Student: The target is a STAS/SEC14 domain-containing protein from Alphaproteobacteria.

Target sequence: MPLHWIIDSRTRLVAVTAEGDFTRTDLEAYLRAVDGGGAVAWRKLFDARHGRPAMGQDDMLAVSVLFRGYHQRGPVGALALVVTDAQAERVSRALGVLASADRSMRIFDDLDKARRWIESVPA

Starting minibinder: DDEAKELLKVLKEFWKVVKEEWKEVKKSGGKRNKKEERFLKNILRKLEEAKRKVKEYMKNGGDEERLKELQEGAFDLMLTLFLRNL

Predicted complex (target, then binder):
């Protein structure tokens, strides 16, 4: 399983770890689990350091449309994204564009720092 | 040529999706939606520029390196929307 998640109701946190190639189907399963658990608005900690999207442009668009459908029902929670140095430049460019988005998001190279930050953000 | 046509097709579909979201956000109103409206308008502007560049490539020709640059630029825009929604 290339995506593993824990939906922790005690802390109102969704923790996700990517390991290996993850597909559109994997992300769709993740979103269904989050929605089914009532956790769309919860804080999210996503460790992407060991994962790679195995998705083409059409797949990424389709997943984005699906995610947006769930987000239109209410606000989404803050995102802490953990990345490698090799991933950081591309993600930082995307976050520069995202500075105007209505969602608190930060990147980290260290899981413990990311967890401390996301746990300090209101649930 | 076939790769550039496919890229343009994907960019046009991406533009349509973002345009519809922008219209919906604009109708909703509110302070929270104002930030989203501005973000989506910025993405639309970037998508229009990306489409223009692919059309120029298709009309005037170019090398493999230029096509890769256009493909990576489109991927960056898709990554931006993906991360926003994740």
């Amino acid at each position: 399983m290339p995506l593993h998640w824990i939906i922790d109701s005690r802390t109102r946190l969704v923790a996700v770890t990517a390991e290996g190639d993850f597909t559109r189907t994997d992300l769709e399963a993740y979103l269904r689990a989050v929605d089914g658990g009532g956790a769309v608005a919860w804080r999210k900690l996503f460790d992407a350091r060991h994962g790679r999207p195995a998705m083409g442009q059409d797949d990424m668009l389709a997943v984005s449309v699906l995610f947006r459908g769930y987000h239109q029902r209410g606000p989404v929670g803050a995102l802490a994204l953990v990345v490698t140095d090799a991933q950081a430049e591309r993600v930082s460019r995307a976050l520069g564009v995202l500075a105007s988005a209505d969602r608190s998001m930060r990147i980290f190279d260290d899981l413990d720092k990311a967890r401390r930050w996301i746990e300090s953000v209101p649930a | 040529d076939d790769e550039a046509k496919e890229l343009l097709k994907v960019l046009k579909e991406f533009w349509k999706v973002v345009k519809e979201e922008w219209k919906e956000v604009k109708k909703s109103g509110g302070k929270r939606n104002k930030k989203e409206e501005r973000f989506l308008k910025n993405i639309l502007r970037k998508l229009e520029e990306a489409k223009r560049k692919v059309k120029e490539y298709m009309k005037n020709g170019g090398d493999e390196e230029r096509l890769k640059e256009l493909q990576e630029g489109a991927f960056d825009l898709m990554l931006t929307l993906f991360l926003r929604n994740l």

Tutor: All structures and binding effects here are computed predictions, not measurements.

Student: The first round is R32Y. The binder's R32, in helix 2, rests against the target's P75. What happens?

Tutor: Predicted binding is essentially unchanged. Y32 finds no steady partner, which suggests that this loop contact is dispensable. The starting sequence remains the working design.

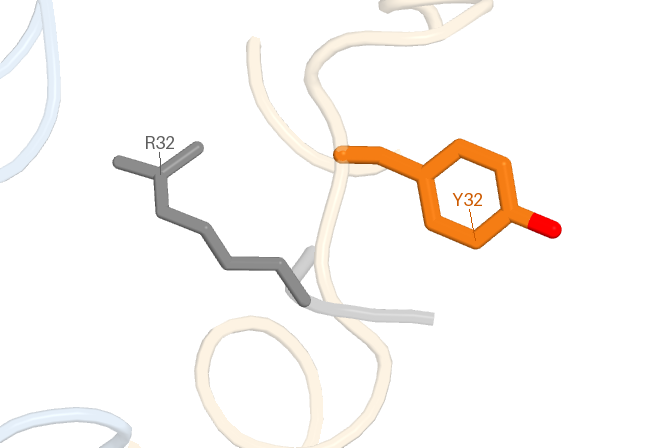
R32Y, with the old binder overlaid on the new pose and the old side chain gray, the new orange and target residues blue, though none is near enough to appear here. Here and below, any dashes link polar atoms that lie close in one sampled model; the discussion ignores those that don't recur across predictions.

Student: What about F39E+Q71R? F39 lies against the target's L98 and A101, while Q71, in binder helix 3, grazes the target's Q57.

Tutor: The predicted effect is neutral, so neither is kept. E39 still reaches the target's L98, and R71 has no lasting contact. The binder's T80 gains a hydrogen bond to the backbone of target A94, which might offset losing the ring.

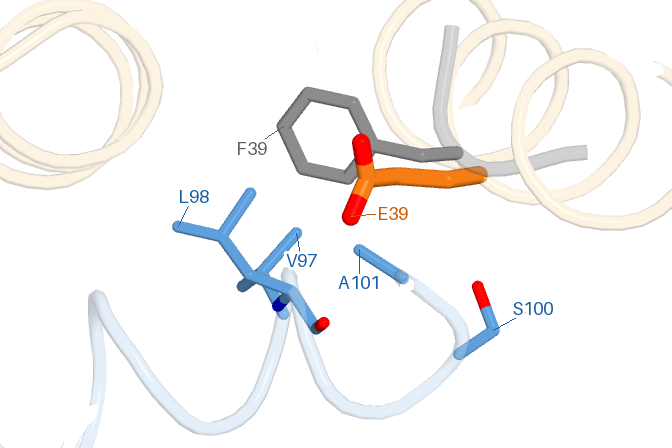
F39E beside target V97, L98, S100 and A101.

Student: And K46W? That helix 2 lysine leans on the target's V97.

Tutor: The design is predicted to bind about as well as before and is set aside. W46 settles on nothing in the target, so its extra hydrophobic surface apparently goes unused.

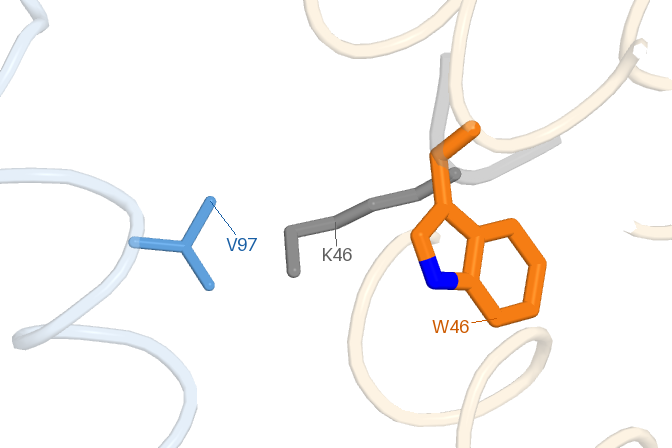
K46W near target V97.

Student: Next is V10F, in helix 1, where valine touches the target's Q57.

Tutor: Predicted binding is far stronger, and this becomes the working design. F10 spreads across the target's Q57, D58 and L61, probably covering helix surface that valine is too short to reach. Elsewhere, the binder's E36 gains a salt bridge with target R68, and the binder's N85 shifts from target F67 to R68.

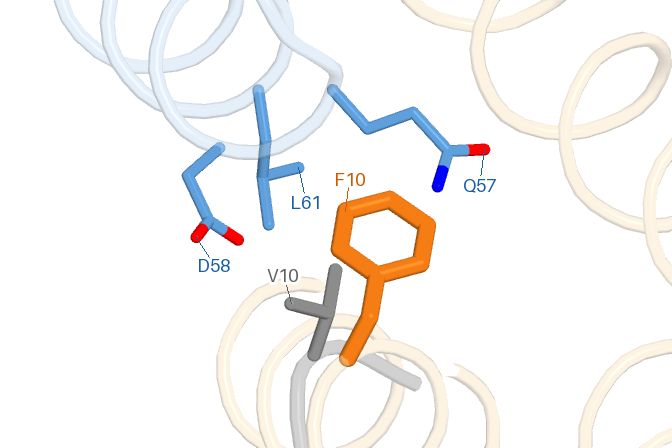
V10F with target Q57, D58 and L61.

Student: How does F10L+L81N fare? It changes that ring and the binder's L81, which sits on target S64.

Tutor: The pair is predicted to impair binding and is dropped. L10 retains only the target's Q57, and N81 hardly reaches S64. The binder's E36 and N85 also lose hold of target R68. Reduced hydrophobic coverage is a plausible cause, but the two replacements cannot be judged separately.

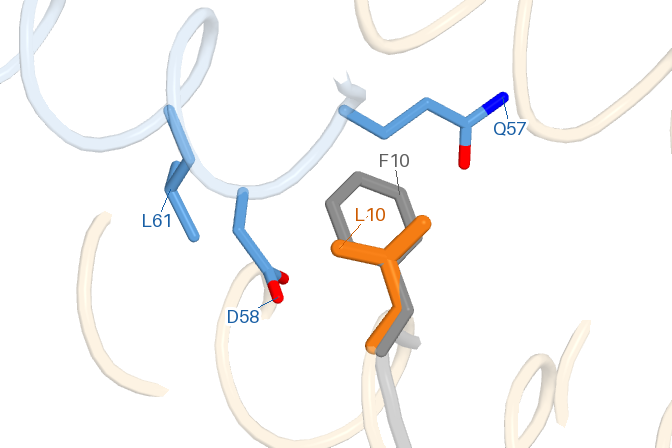
F10L with target Q57, D58 and L61.

Student: In helix 1, E24 forms a salt bridge with the target's R73. What does E24Y do?

Tutor: Its predicted effect is negative, so glutamate stays. Y24 lies against the target's Q72 instead, and that packing seems a poor exchange for a charge pair on this polar stretch.

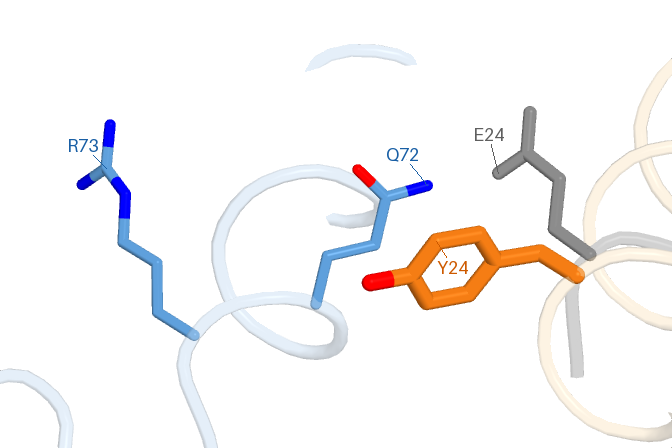
E24Y beside target Q72 and R73.

Student: Then comes V17L+L83E. V17 contacts the target's L61 and V65. L83, in helix 3, touches target L98 and makes a backbone hydrogen bond to target R103.

Tutor: This is predicted to bind far worse and is discarded. The binder cannot be placed with confidence, so there are no new contacts to trust. Burying glutamate among hydrophobic residues could be costly, but leucine might also crowd position 17.

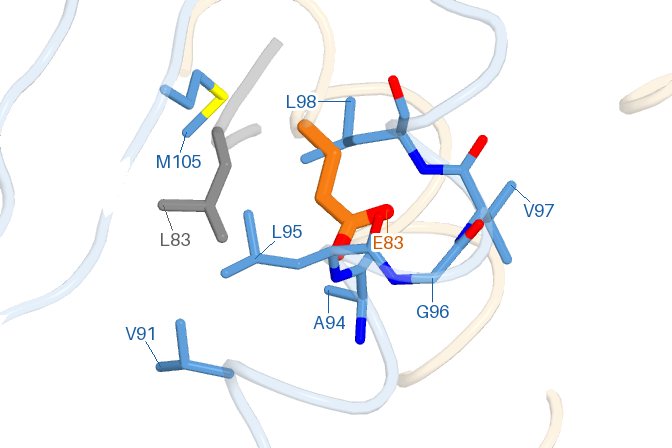
L83E, with the variant overlaid on the earlier design's pose, among target V91, A94, L95, L98 and M105.

Student: What of E36D, which shortens the helix 2 residue paired with target R68?

Tutor: Predicted binding holds level, and E36 is retained. D36 loses the salt bridge and merely brushes the target's D102, so that bridge appears not to be essential.

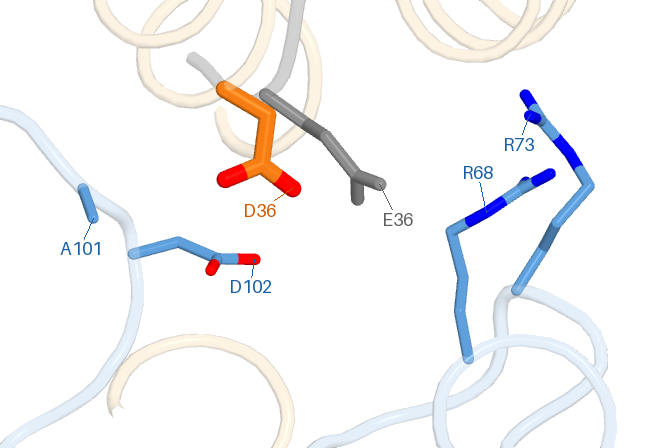
E36D with target R68, R73, A101 and D102.

Student: E13K reverses a charge in helix 1, where glutamate only skims the target's L61. How does that go?

Tutor: It is predicted to improve binding and joins the working design. K13 forms a salt bridge with the target's D58 and lies along L61. Lysine probably suits both neighbors, offering a positive tip to the acid and a hydrocarbon stem to the leucine.

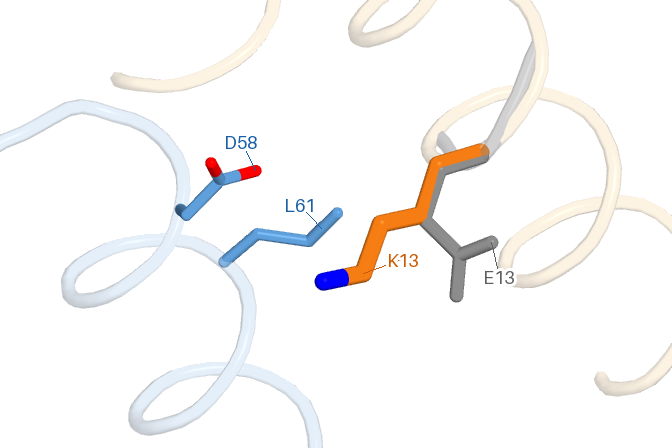
E13K with target D58 and L61.

Student: Now M78F+N85H, both in helix 3. M78 rests on the target's M60. N85 touches target R68 and has hydrogen bonds involving the backbone at target S64 and H71.

Tutor: There is no appreciable predicted change, and the pair is not adopted. F78 meets the target's M55, M60 and V63, while H85 meets F67 and H71. However, the binder's F10 and K13 both lose target D58, so gains and losses may cancel.

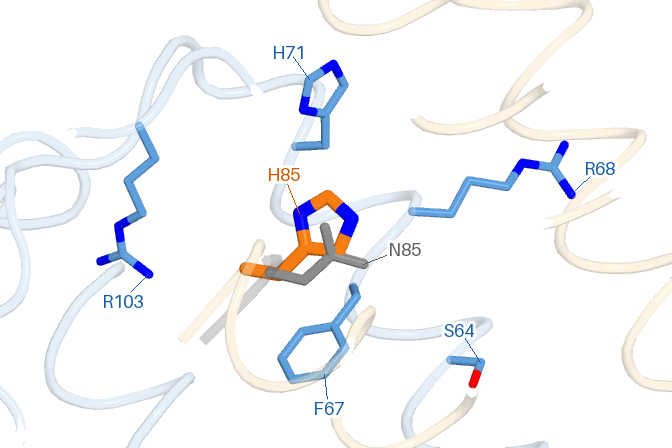
N85H among target S64, F67, R68, H71 and R103.

Student: And E21M+T80S? E21, in helix 1, makes a salt bridge with target R68. T80, in helix 3, nestles against the target's A94, V97 and L98.

Tutor: The predicted effect is positive, and both are carried forward. M21 gives up the bridge but lies against the target's V65 and R68. S80 keeps V97 and L98 and hydrogen-bonds to the backbone of A94. Added hydrophobic packing or a better-seated hydroxyl could be responsible, and neither replacement is tested alone.

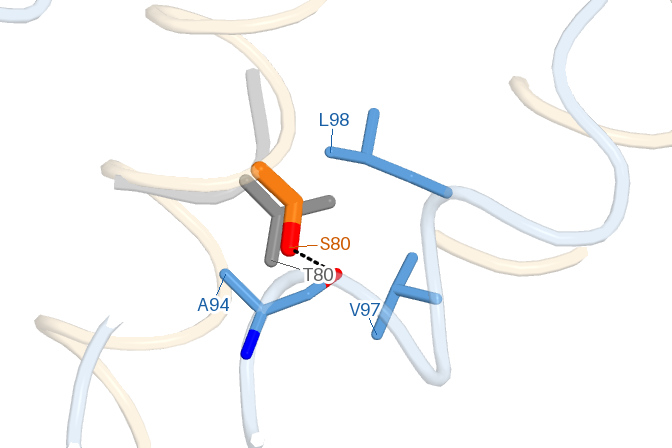
T80S with target A94, V97 and L98.

Student: What happens with E36R, given that E36 still pairs with target R68?

Tutor: Predicted binding is weaker, so the working design stands. Yet R36 gains a salt bridge with the target's D102 and hydrogen bonds to the backbone of H71 and G74. Meanwhile the binder's K35 loses target D102, and its N85 loses target R68. Since aspartate is tolerated here, I suspect the bulky positive side chain unsettles its neighbors.

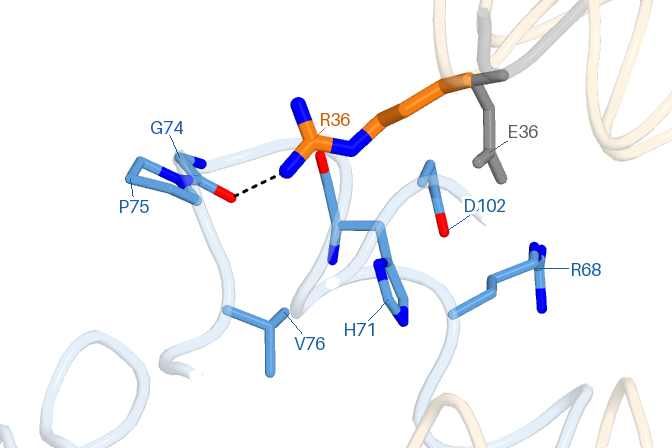
E36R with target R68, H71, G74 and D102.

Student: How about N85I? The asparagine lies against target R68, with a backbone hydrogen bond to target H71.

Tutor: It is predicted to impair binding severely and is rejected. I85 touches the target's F67 in place of those partners, and the binder's L83 slips off target L81. A branched, nonpolar side chain may fit this partly polar site badly, disturbing the end of helix 3.

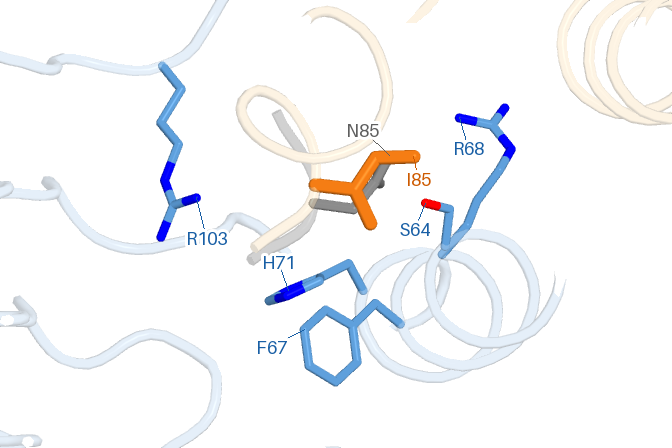
N85I among target S64, F67, R68 and H71.

Student: What does M78F do by itself, replacing the methionine on target M60?

Tutor: This variant is predicted to bind much worse, so M78 stays. F78 still touches the target's M60, but the binder's F82 loses that contact and F10 loses target D58. The rigid ring may displace other anchors. It was tolerated alongside N85H, before E21M+T80S, so the cost seems to depend on context.

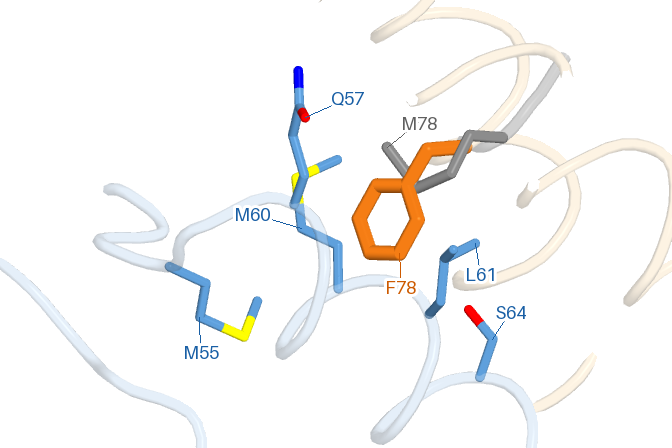
M78F with target M55, Q57, M60, L61 and S64.

Student: And N85H alone, at the residue that meets target R68 and H71?

Tutor: Predicted binding is much the same, and it is not kept. H85 preserves both contacts and adds a hydrogen bond to the target's R68. Unlike isoleucine, histidine is polar and flat at its tip, which may let it stand in for asparagine.

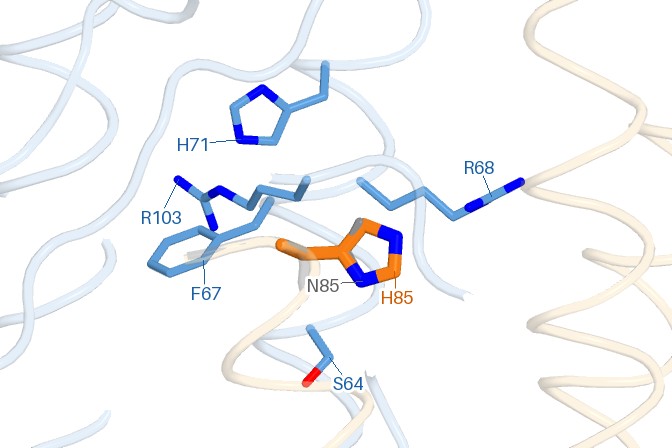
N85H beside target F67, R68 and H71.

Student: N33D changes a helix 2 residue that just grazes the target's R73. Does it matter?

Tutor: The predicted effect is negligible, leaving the working design as it is. D33 makes no stable contact, so a nearby opposite charge does not seem enough to create a salt bridge.

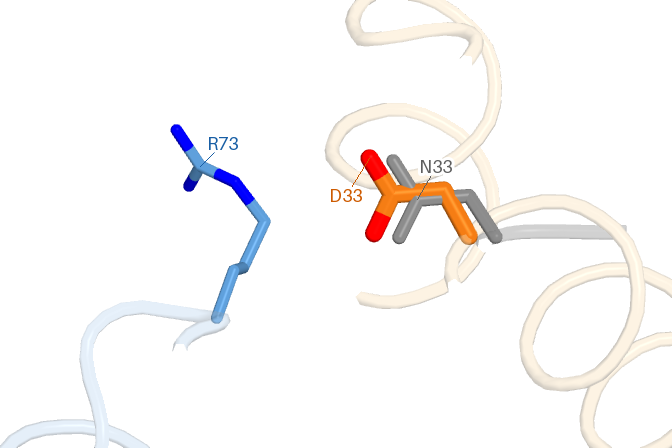
N33D near target R73.

Student: What about I43L+N85H? I43, in helix 2, touches the target's V97, and N85 again starts against target R68 and H71.

Tutor: Together they neither improve nor impair predicted binding, and neither is adopted. L43 drifts off the target's V97, while H85 keeps R68 and H71 and adds F67. As N85H alone is also neutral, the contact from position 43 is probably minor.

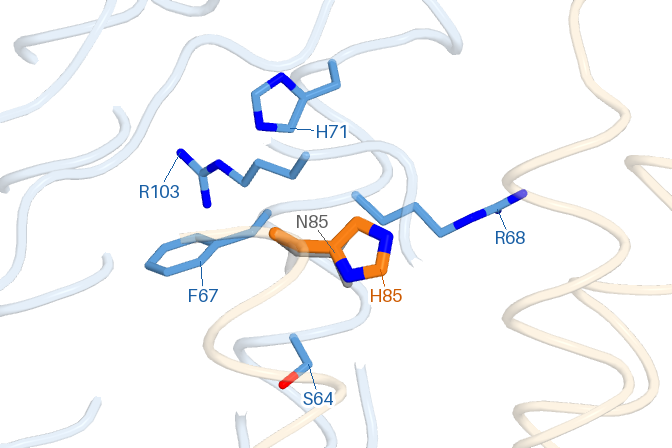
N85H with target S64, F67, R68, H71 and R103.

Student: Which design is best overall?

Tutor: The one carrying V10F+E13K+E21M+T80S. It is predicted to bind far better than the start, with a confidently modelled interface.

Final sequence: DDEAKELLKFLKKFWKVVKEMWKEVKKSGGKRNKKEERFLKNILRKLEEAKRKVKEYMKNGGDEERLKELQEGAFDLMLSLFLRNL

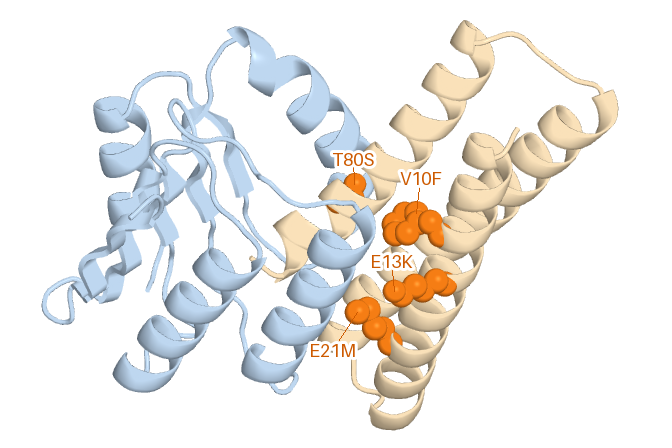
The whole final complex, with the target pale blue, the binder pale orange and side chains that differ from the start as orange spheres.

Student: So what does this target want from a binder?

Tutor: The predictions favor covering the target helix from Q57 to R68 with binder helix 1. That means a large aromatic at position 10, over target Q57, D58 and L61, and lysine at 13 to pair with target D58. The binder's F14 and V17 add hydrophobic contact with target L61. Methionine at 21 and serine at 80 are favored as a pair, the serine bonding to the backbone of target A94.

Helix 3 supplies much of the remaining interface. The predictions favor flexible methionine at 78, against target M60, and polar asparagine or histidine at 85, by target R68 and H71. The binder's F82 sits among target L27, M60 and V63, its L83 and R84 make backbone hydrogen bonds to target R103, and its D76 pairs with target R93, although none of these is tested alone.

Binder positions 32, 33, 39, 43 and 46 tolerate the replacements tried, without predicted gain. Acidic residues are favored at 24 and 36, near the target's arginines, over tyrosine and arginine respectively. The predictions also argue against isoleucine at 85, phenylalanine alone at 78, and the combinations F10L+L81N and V17L+L83E. New contacts seem most useful when they leave the existing anchors in place.